# Designing a nanobody against an HTH deoR-type protein

The target is an HTH deoR-type domain-containing protein from a Flavobacteriia bacterium.

Target sequence, possibly a single domain: MYFLDKLNVLTQRLDAKYDVFKSKGRYLNERQKEIKEYLIINQPLKISDIAKRFENININTIKKDLQYMKKEQIIISVGKGKGTIYLIEKEK

Starting nanobody, numbered sequentially rather than by an antibody scheme: QVQLQESGGGLVQPGGSLRLSCAASGDVSSIDFVGWYRQSPGKQRELVATILSGGDTHHVYSVKGRFTISRENAKNAWYLQMNSLKPEDTGVYYCHAGLSNGGNSWGQGTQVTVSS

In silico complex, binder last:
Amino acid sequence: MYFLDKLNVLTQRLDAKYDVFKSKGRYLNERQKEIKEYLIINQPLKISDIAKRFENININTIKKDLQYMKKEQIIISVGKGKGTIYLIEKEK
Amino acid sequence: QVQLQESGGGLVQPGGSLRLSCAASGDVSSIDFVGWYRQSPGKQRELVATILSGGDTHHVYSVKGRFTISRENAKNAWYLQMNSLKPEDTGVYYCHAGLSNGGNSWGQGTQVTVSS
Repeated sequence: MYFLDKLNVLTQRLDAKYDVFKSKGRYLNERQKEIKEYLIINQPLKISDIAKRFENININTIKKDLQYMKKEQIIISVGKGKGTIYLIEKEK
Repeated sequence: QVQLQESGGGLVQPGGSLRLSCAASGDVSSIDFVGWYRQSPGKQRELVATILSGGDTHHVYSVKGRFTISRENAKNAWYLQMNSLKPEDTGVYYCHAGLSNGGNSWGQGTQVTVSS
């Protein structure tokens, strides 16, 4: 009984992680989806690199987008202040 | 402009170690961060580790605990110490510099082969 119970718990954990992973993209607005796609191709990026790509968007709006995406665990940041870089890390 | 040259790649058995070096020349003060990337056959180039000019580091999950990125300021050189190497670590390893003007510089790549 112990082996089947442990396997069932493990498969439930894997299913939950997969569901969270699949759902994260649907809570992004169109601009945030574009930022994510740009990161996937060009990461790591500084906020100035992102601002240059999205030059018609106020930099404070981009900062709020990155803070939200970081809170939702879609991206991570490394460093502090002006030198901060942003990237997406996929688990394996 | 910044030029990067990698060295230290080679053939190693599983469980072995290698140290990759990246030497920078040119306007090295413009480097905001350095990263190591790798490209395995049939796969896209992927980040392995990065180090910012302030010293903060990040290692991707698959190499954490086995690889260590570091910098030697006196030589304008960066290193990737690779321990406990696995066949999955096989690929061409590239040094990358992110520049203050938003530009990028890449080295030529060095082959790492982990084979029994």

Nothing here is measured: all structures and effects on binding are computed predictions.

## CDR2 and the target's strands

Does T50W weaken predicted binding? Yes, sharply. Thr50, in the binder's CDR2, only grazes target Ile85, and with tryptophan there the model cannot place the binder reliably. The large double ring may not fit the available space, though there is no trustworthy structure to confirm a clash. The starting design stays in place.

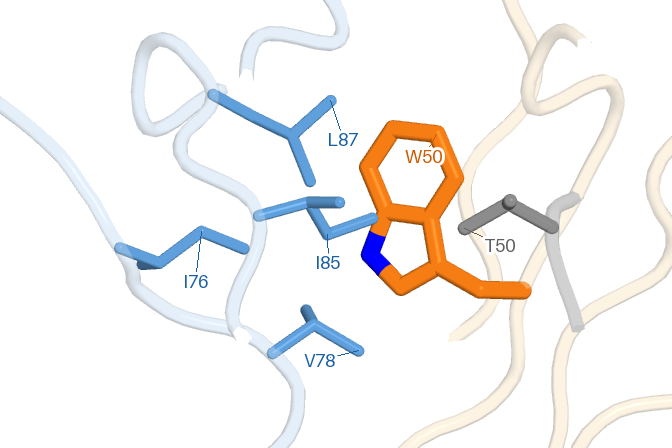
T50W near target Ile76, Val78, Ile85 and Leu87, with the old side chain gray, the new one orange and the target's residues blue. In every panel, a dashed line is a polar contact in that particular model; some don't hold up in repeat predictions, and the text doesn't count them.

The L52A/G54S design is predicted to bind better than the starting one: agree or disagree? Agree, and by a wide margin. In CDR2, Ala52 rests against target Val78 and Ile85, as leucine did. Ser54 brushes target Gly79 and Lys80, whereas glycine had no stable contact. A smaller side chain at 52 may let the loop sit closer, and serine may limit its flexibility, but their contributions cannot be separated. Both substitutions are carried forward.

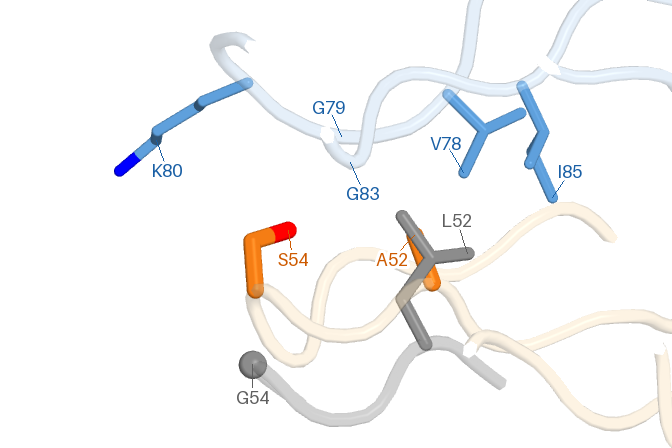
L52A/G54S with target Val78, Gly79, Lys80, Gly83 and Ile85.

## The helical and hydrophobic patches

Is N101D bad news for predicted binding? No, it is neutral news. Asn101 in CDR3 has a backbone-mediated hydrogen bond with target Lys52, while aspartate makes only glancing contact with that residue. A negative charge near a lysine looks attractive, but no salt bridge appears. Asn101 stays.

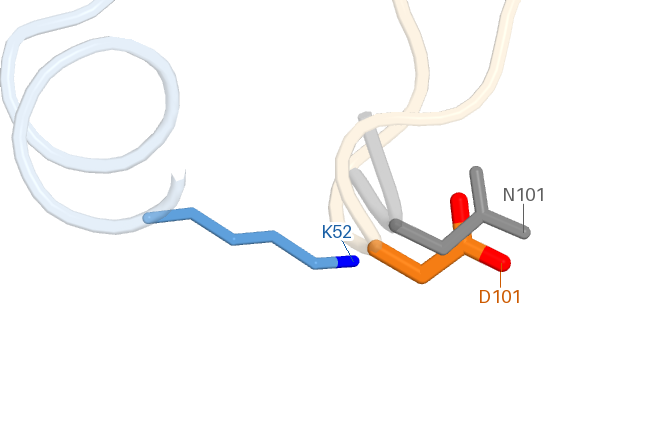
N101D beside target Lys52.

Does T50N weaken binding in the model? Yes, it does. In the best design so far, binder Thr50 sits against target Ile85, and asparagine does too. However, binder Ala52 loses its contact with Ile85, and binder His58 loses its hydrogen bond to target Glu89. A polar amide may suit this hydrophobic surface poorly and unsettle its neighbors. The substitution is dropped.

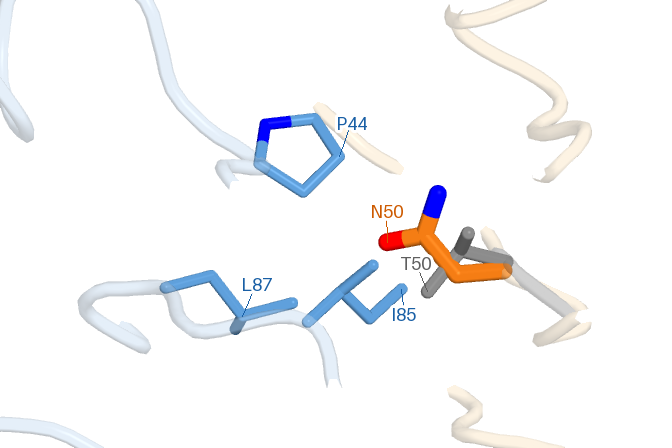
T50N with target Pro44, Ile85 and Leu87.

G102H should give a better binder than the best design so far: agree or disagree? Agree, predicted binding improves. Gly102 in CDR3 only skims target Asp49 and Lys52. Histidine lies against Ser48 and Lys52 on the target's helix and hydrogen-bonds to Asp49. A ring offering both surface and polar atoms suits this patch, and apparently outweighs the loss of binder Asn101's backbone hydrogen bond with Lys52. His102 is carried forward.

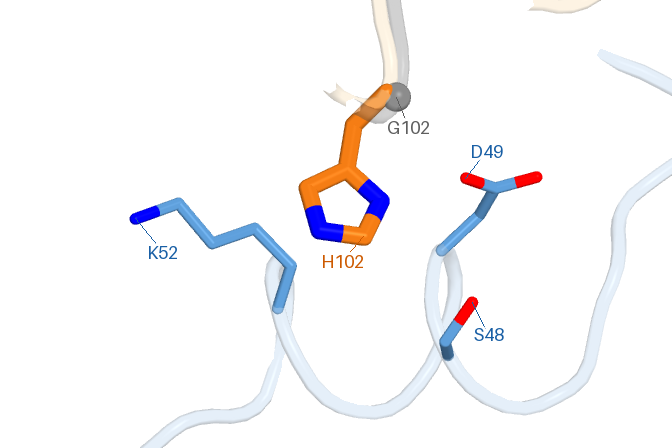
G102H with target Ser48, Asp49 and Lys52, the old binder laid onto the new pose.

## CDR1, CDR2 and the target's loops

Is V28I bad news for modelled binding? No, it makes little difference. Neither valine nor isoleucine at this CDR1 position holds a steady contact with the target, so the extra carbon presumably has nothing to bury itself against. Val28 stays.

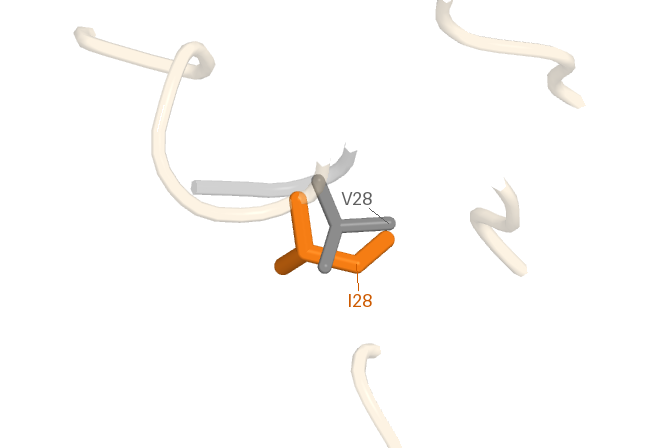
V28I, with no target residue close enough to be drawn.

Does S53L/S54P weaken predicted binding? Yes, it does. These CDR2 serines lightly touch the target's loop, Ser53 at Gly83 and Ser54 at Gly79 and Lys80. Leu53 now forms a backbone-to-backbone hydrogen bond with target Lys80, and Pro54 leans on the same residue. Farther along, binder His58 and Tyr61 both lose their hydrogen bonds to target Glu89, although His58 still rests against it. The reshaped loop may gain its local grip at the expense of the neighboring one. Neither substitution is kept.

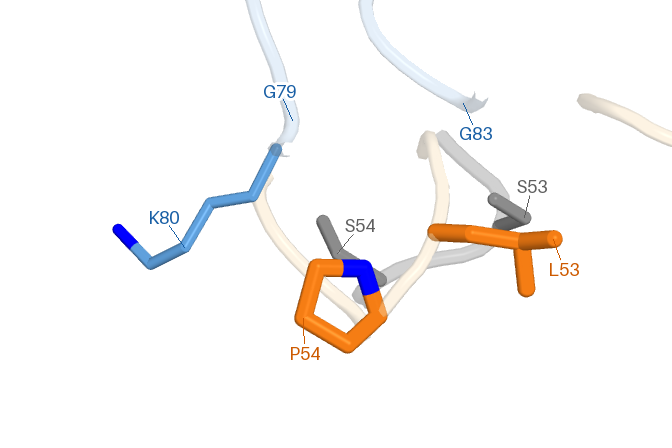
S53L/S54P with target Gly79, Lys80 and Gly83.

The F33Y/T57D design is expected to outperform the best design so far: agree or disagree? Disagree, it is predicted to bind worse. Phe33 in CDR1 nestles against target Pro44, Lys46 and Ile85. Tyrosine keeps these contacts and adds hydrogen bonds to the target's Pro44 backbone and Asp49. In CDR2, Asp57 grazes target Val78 as threonine did. The contacts do not explain the decline. Either the hydroxyl or the new charge could be costly to strip of water, and both substitutions are dropped.

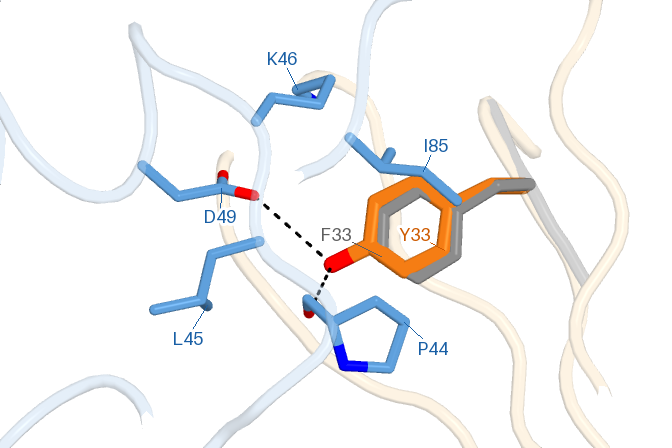
F33Y with target Pro44, Leu45, Lys46, Asp49 and Ile85.

Is S54D/D56S bad news for predicted binding? No, it comes out about even. The pair moves a negative charge along CDR2. Where Ser54 made only light contact, Asp54 presses against target Gly79 and hydrogen-bonds to the backbone of Lys80. Position 56 trades aspartate's contact with target Gly79 for serine's with Val78. This region seems to accept more than one arrangement of small polar residues. The best design so far is unchanged.

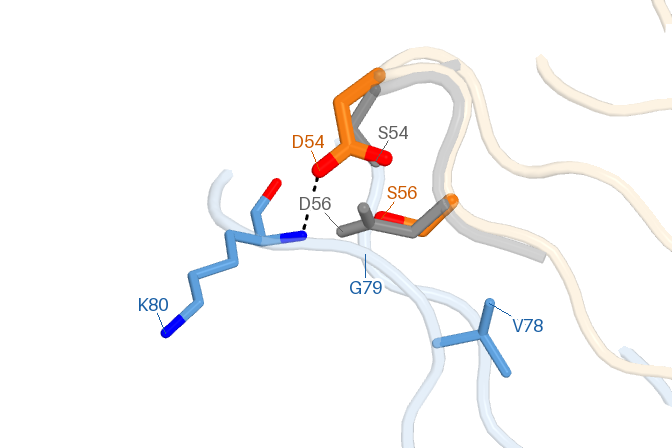
S54D/D56S with target Val78, Gly79 and Lys80.

Does F33L/S53T weaken computed binding? Yes, it does. Leu33 in CDR1 meets the same target residues as phenylalanine, namely Pro44, Lys46 and Ile85. Thr53 in CDR2 skirts target Gly83 just as serine did. Unchanged partners leave the loss unexplained. Leucine may fill the site less well than a flat ring, but this design does not isolate that effect. Both are set aside.

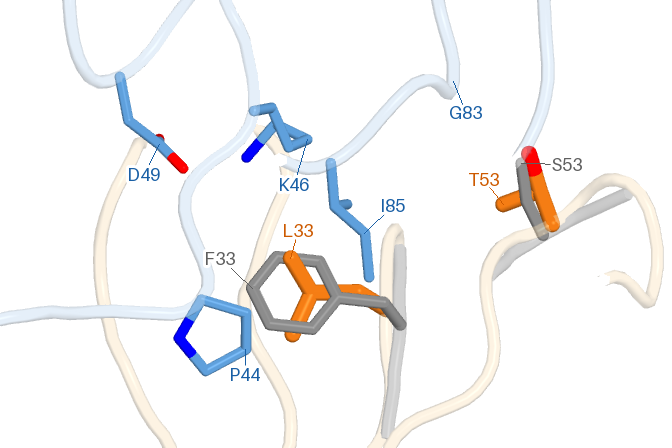
F33L/S53T with target Pro44, Lys46, Asp49, Gly83 and Ile85.

## The surface around target Pro44 and Leu87

T50Y is predicted to improve on the best design so far: agree or disagree? Agree, it binds better in the model. Thr50 contacts target Ile85, whereas tyrosine reaches target Pro44, and aromatic rings often sit well against proline. The binder's framework Leu47 also gains contacts with target Gln43 and Leu87. Tyrosine may offer the right shape, with more reach than threonine or asparagine and less width than tryptophan, although tryptophan was tried while Leu52 was still present. Tyr50 is carried forward.

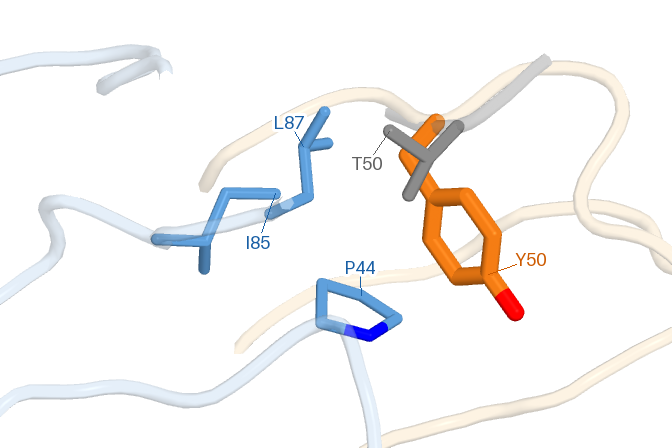
T50Y with target Pro44, Ile85 and Leu87.

Is H58I/H96L bad news for predicted binding? Yes, it suffers badly. His58 in CDR2 covers target Ile76, Val78 and Leu87 and hydrogen-bonds to Glu89, while His96 in CDR3 only just reaches target Pro44. With both replaced, no dependable complex emerges. Isoleucine's side chain cannot supply the bond to Glu89, which makes it a suspect, but H96L could also contribute. Both histidines stay.

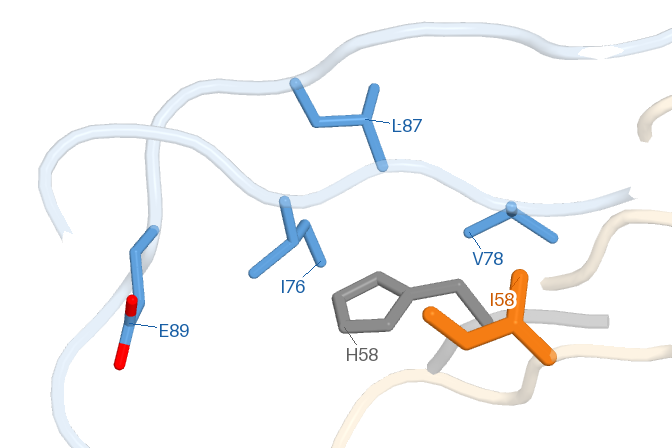
H58I with target Ile76, Val78, Leu87 and Glu89.

Does F33H weaken binding in the prediction? Yes, it does. Histidine at this CDR1 position keeps the contact with target Ile85 and hydrogen-bonds to the backbone of Pro44, but gives up phenylalanine's packing against Pro44 and Lys46. Binder Val60 picks up a contact with target Glu89, which evidently does not compensate. The smaller, more polar ring probably covers this largely nonpolar site less well. Phe33 stays.

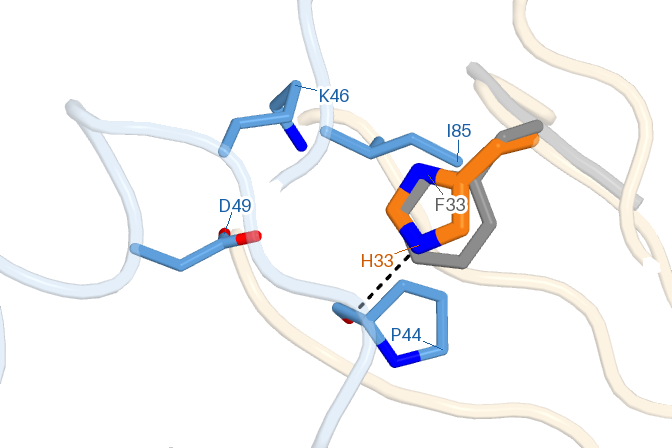
F33H with target Pro44, Lys46, Asp49 and Ile85.

## The CDR loops across the target's face

The S54I/T57L design should bind better than the best design so far: agree or disagree? Disagree, it is predicted to be much worse. Both CDR2 positions lie at the fringe of the interface, Ser54 by target Gly79 and Lys80, and Thr57 by target Val78. With the larger hydrophobic residues, the model finds no convincing way to dock the binder. They may crowd or distort the loop, but neither can be blamed individually. Both are dropped.

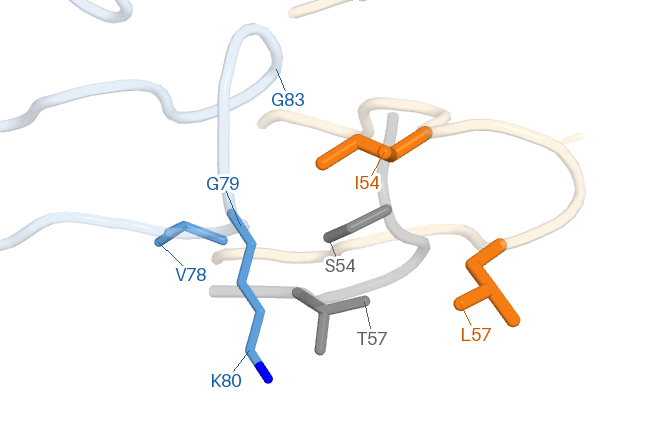
S54I/T57L with target Val78, Gly79, Lys80 and Gly83.

Is H58L bad news for modelled binding? Yes, the loss is large. Leucine at this CDR2 position retains histidine's contacts with target Ile76, Val78 and Leu87, but loses the hydrogen bond to Glu89. Binder Leu47 also slips away from target Gln43. Hydrophobic coverage alone seems insufficient here, which fits the earlier result for the design containing Ile58. His58 stays.

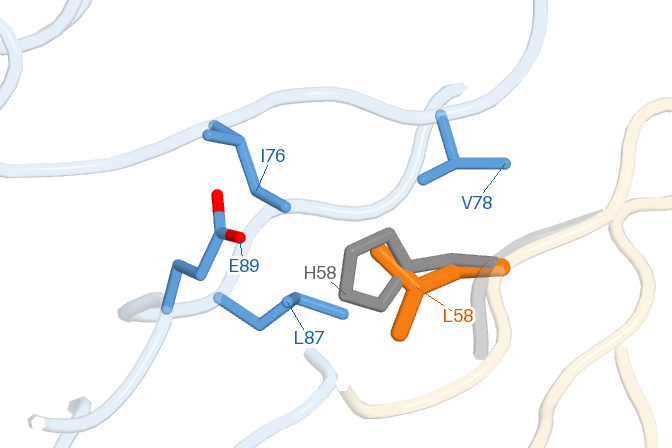
H58L with target Ile76, Val78, Leu87 and Glu89.

Does D56I weaken predicted binding? Yes, severely. Asp56 in CDR2 lies against target Gly79, and with isoleucine the binder's placement becomes uncertain. Serine was tolerated here when aspartate moved to 54, so the position may need a small polar residue, or the loop may need a negative charge somewhere. D56I provides neither and is dropped.

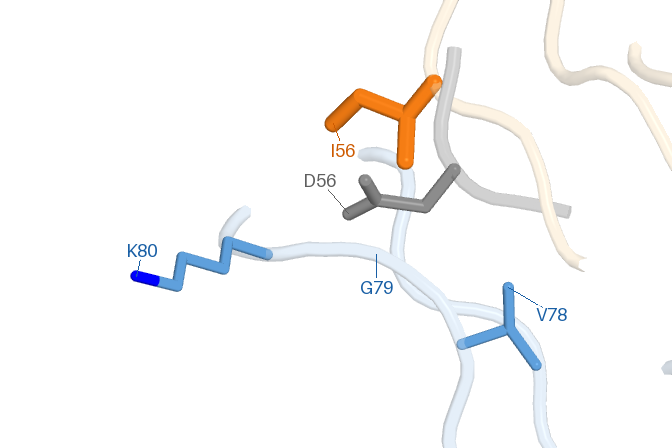
D56I with target Val78, Gly79 and Lys80.

F33L by itself is expected to beat the best design so far: agree or disagree? Disagree, predicted binding falls steeply. Replacing the CDR1 ring that spans target Pro44, Lys46 and Ile85 leaves no reliable model of the complex, suggesting that phenylalanine's shape matters as well as its hydrophobicity. The drop is larger than with F33L/S53T, but that design also lacked Tyr50, so the cause of the difference is unclear. Phe33 stays.

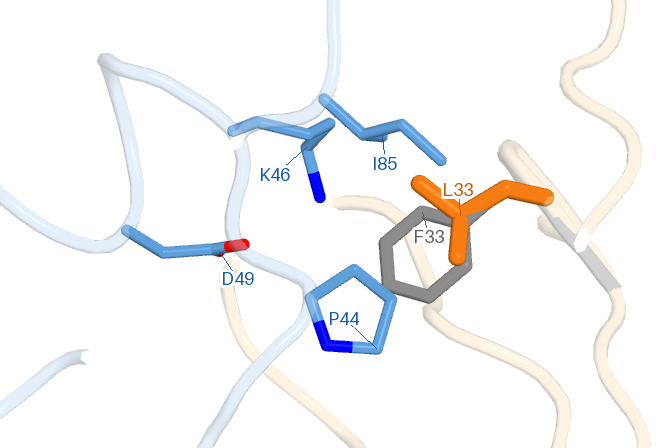
F33L with target Pro44, Lys46, Asp49 and Ile85, the variant laid onto the earlier design's pose.

Is A52T/H102Y bad news for predicted binding? Yes, it drops a long way. Ala52 in CDR2 fits against target Val78 and Ile85, while His102 in CDR3 contacts target Ser48 and Lys52 and hydrogen-bonds to Asp49. Both substitutions add bulk, and the model no longer settles on a credible arrangement. Crowding at either site is plausible, but the two cannot be told apart. Neither is kept.

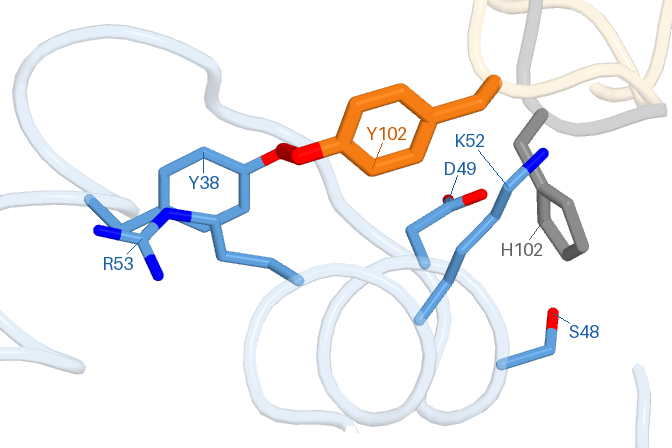
H102Y with target Tyr38, Ser48, Asp49, Lys52 and Arg53.

## What this target wants from a binder

The best design overall carries T50Y/L52A/G54S/G102H. It has a confidently modelled interface and is predicted to bind far better than the starting nanobody.

Final sequence: QVQLQESGGGLVQPGGSLRLSCAASGDVSSIDFVGWYRQSPGKQRELVAYIASSGDTHHVYSVKGRFTISRENAKNAWYLQMNSLKPEDTGVYYCHAGLSNHGNSWGQGTQVTVSS

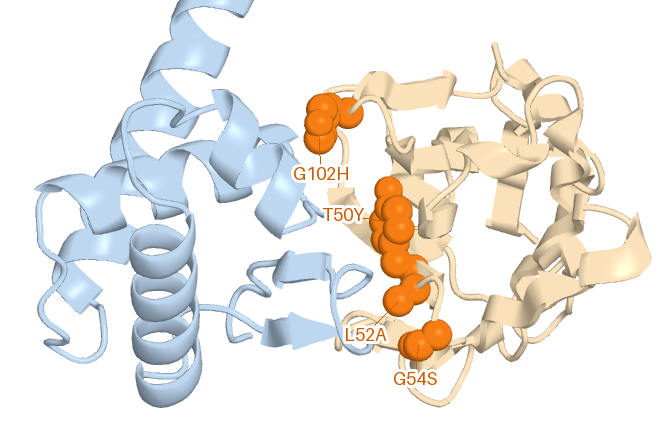
The whole final complex, with the target pale blue, the binder pale orange and the side chains that differ from the start as orange spheres.

The predictions favor aromatic rings of the right shape around target Pro44. Binder Phe33 spans Pro44, Lys46 and Ile85, and Tyr50 adds its own contact with Pro44. Beside them, a small Ala52, introduced together with Ser54, fits against target Val78 and Ile85.

Where packing surface meets an acidic residue, the predictions favor histidine. Binder His58 covers target Ile76, Val78 and Leu87 while bonding to Glu89, and His102 lies against the target's helix while bonding to Asp49. Near target Gly79 and Lys80, small polar residues at binder positions 54 and 56 fare best.

Other contacts persist from the start, though no substitution tests them. Binder Asp32 forms a salt bridge with target Lys46, and hydrogen bonds involving backbone atoms link binder Tyr37, Tyr61 and Leu99 to target Gln43, Glu89 and Lys46, respectively.

The predictions argue against leucine or histidine at 33, tryptophan or asparagine at 50, isoleucine at 56 and leucine at 58. They also discourage bulky hydrophobic pairs within positions 53 to 57, and enlarging 52 and 102 together. An added hydrogen bond does not guarantee a predicted gain, especially when it displaces packing or bonds elsewhere in the interface.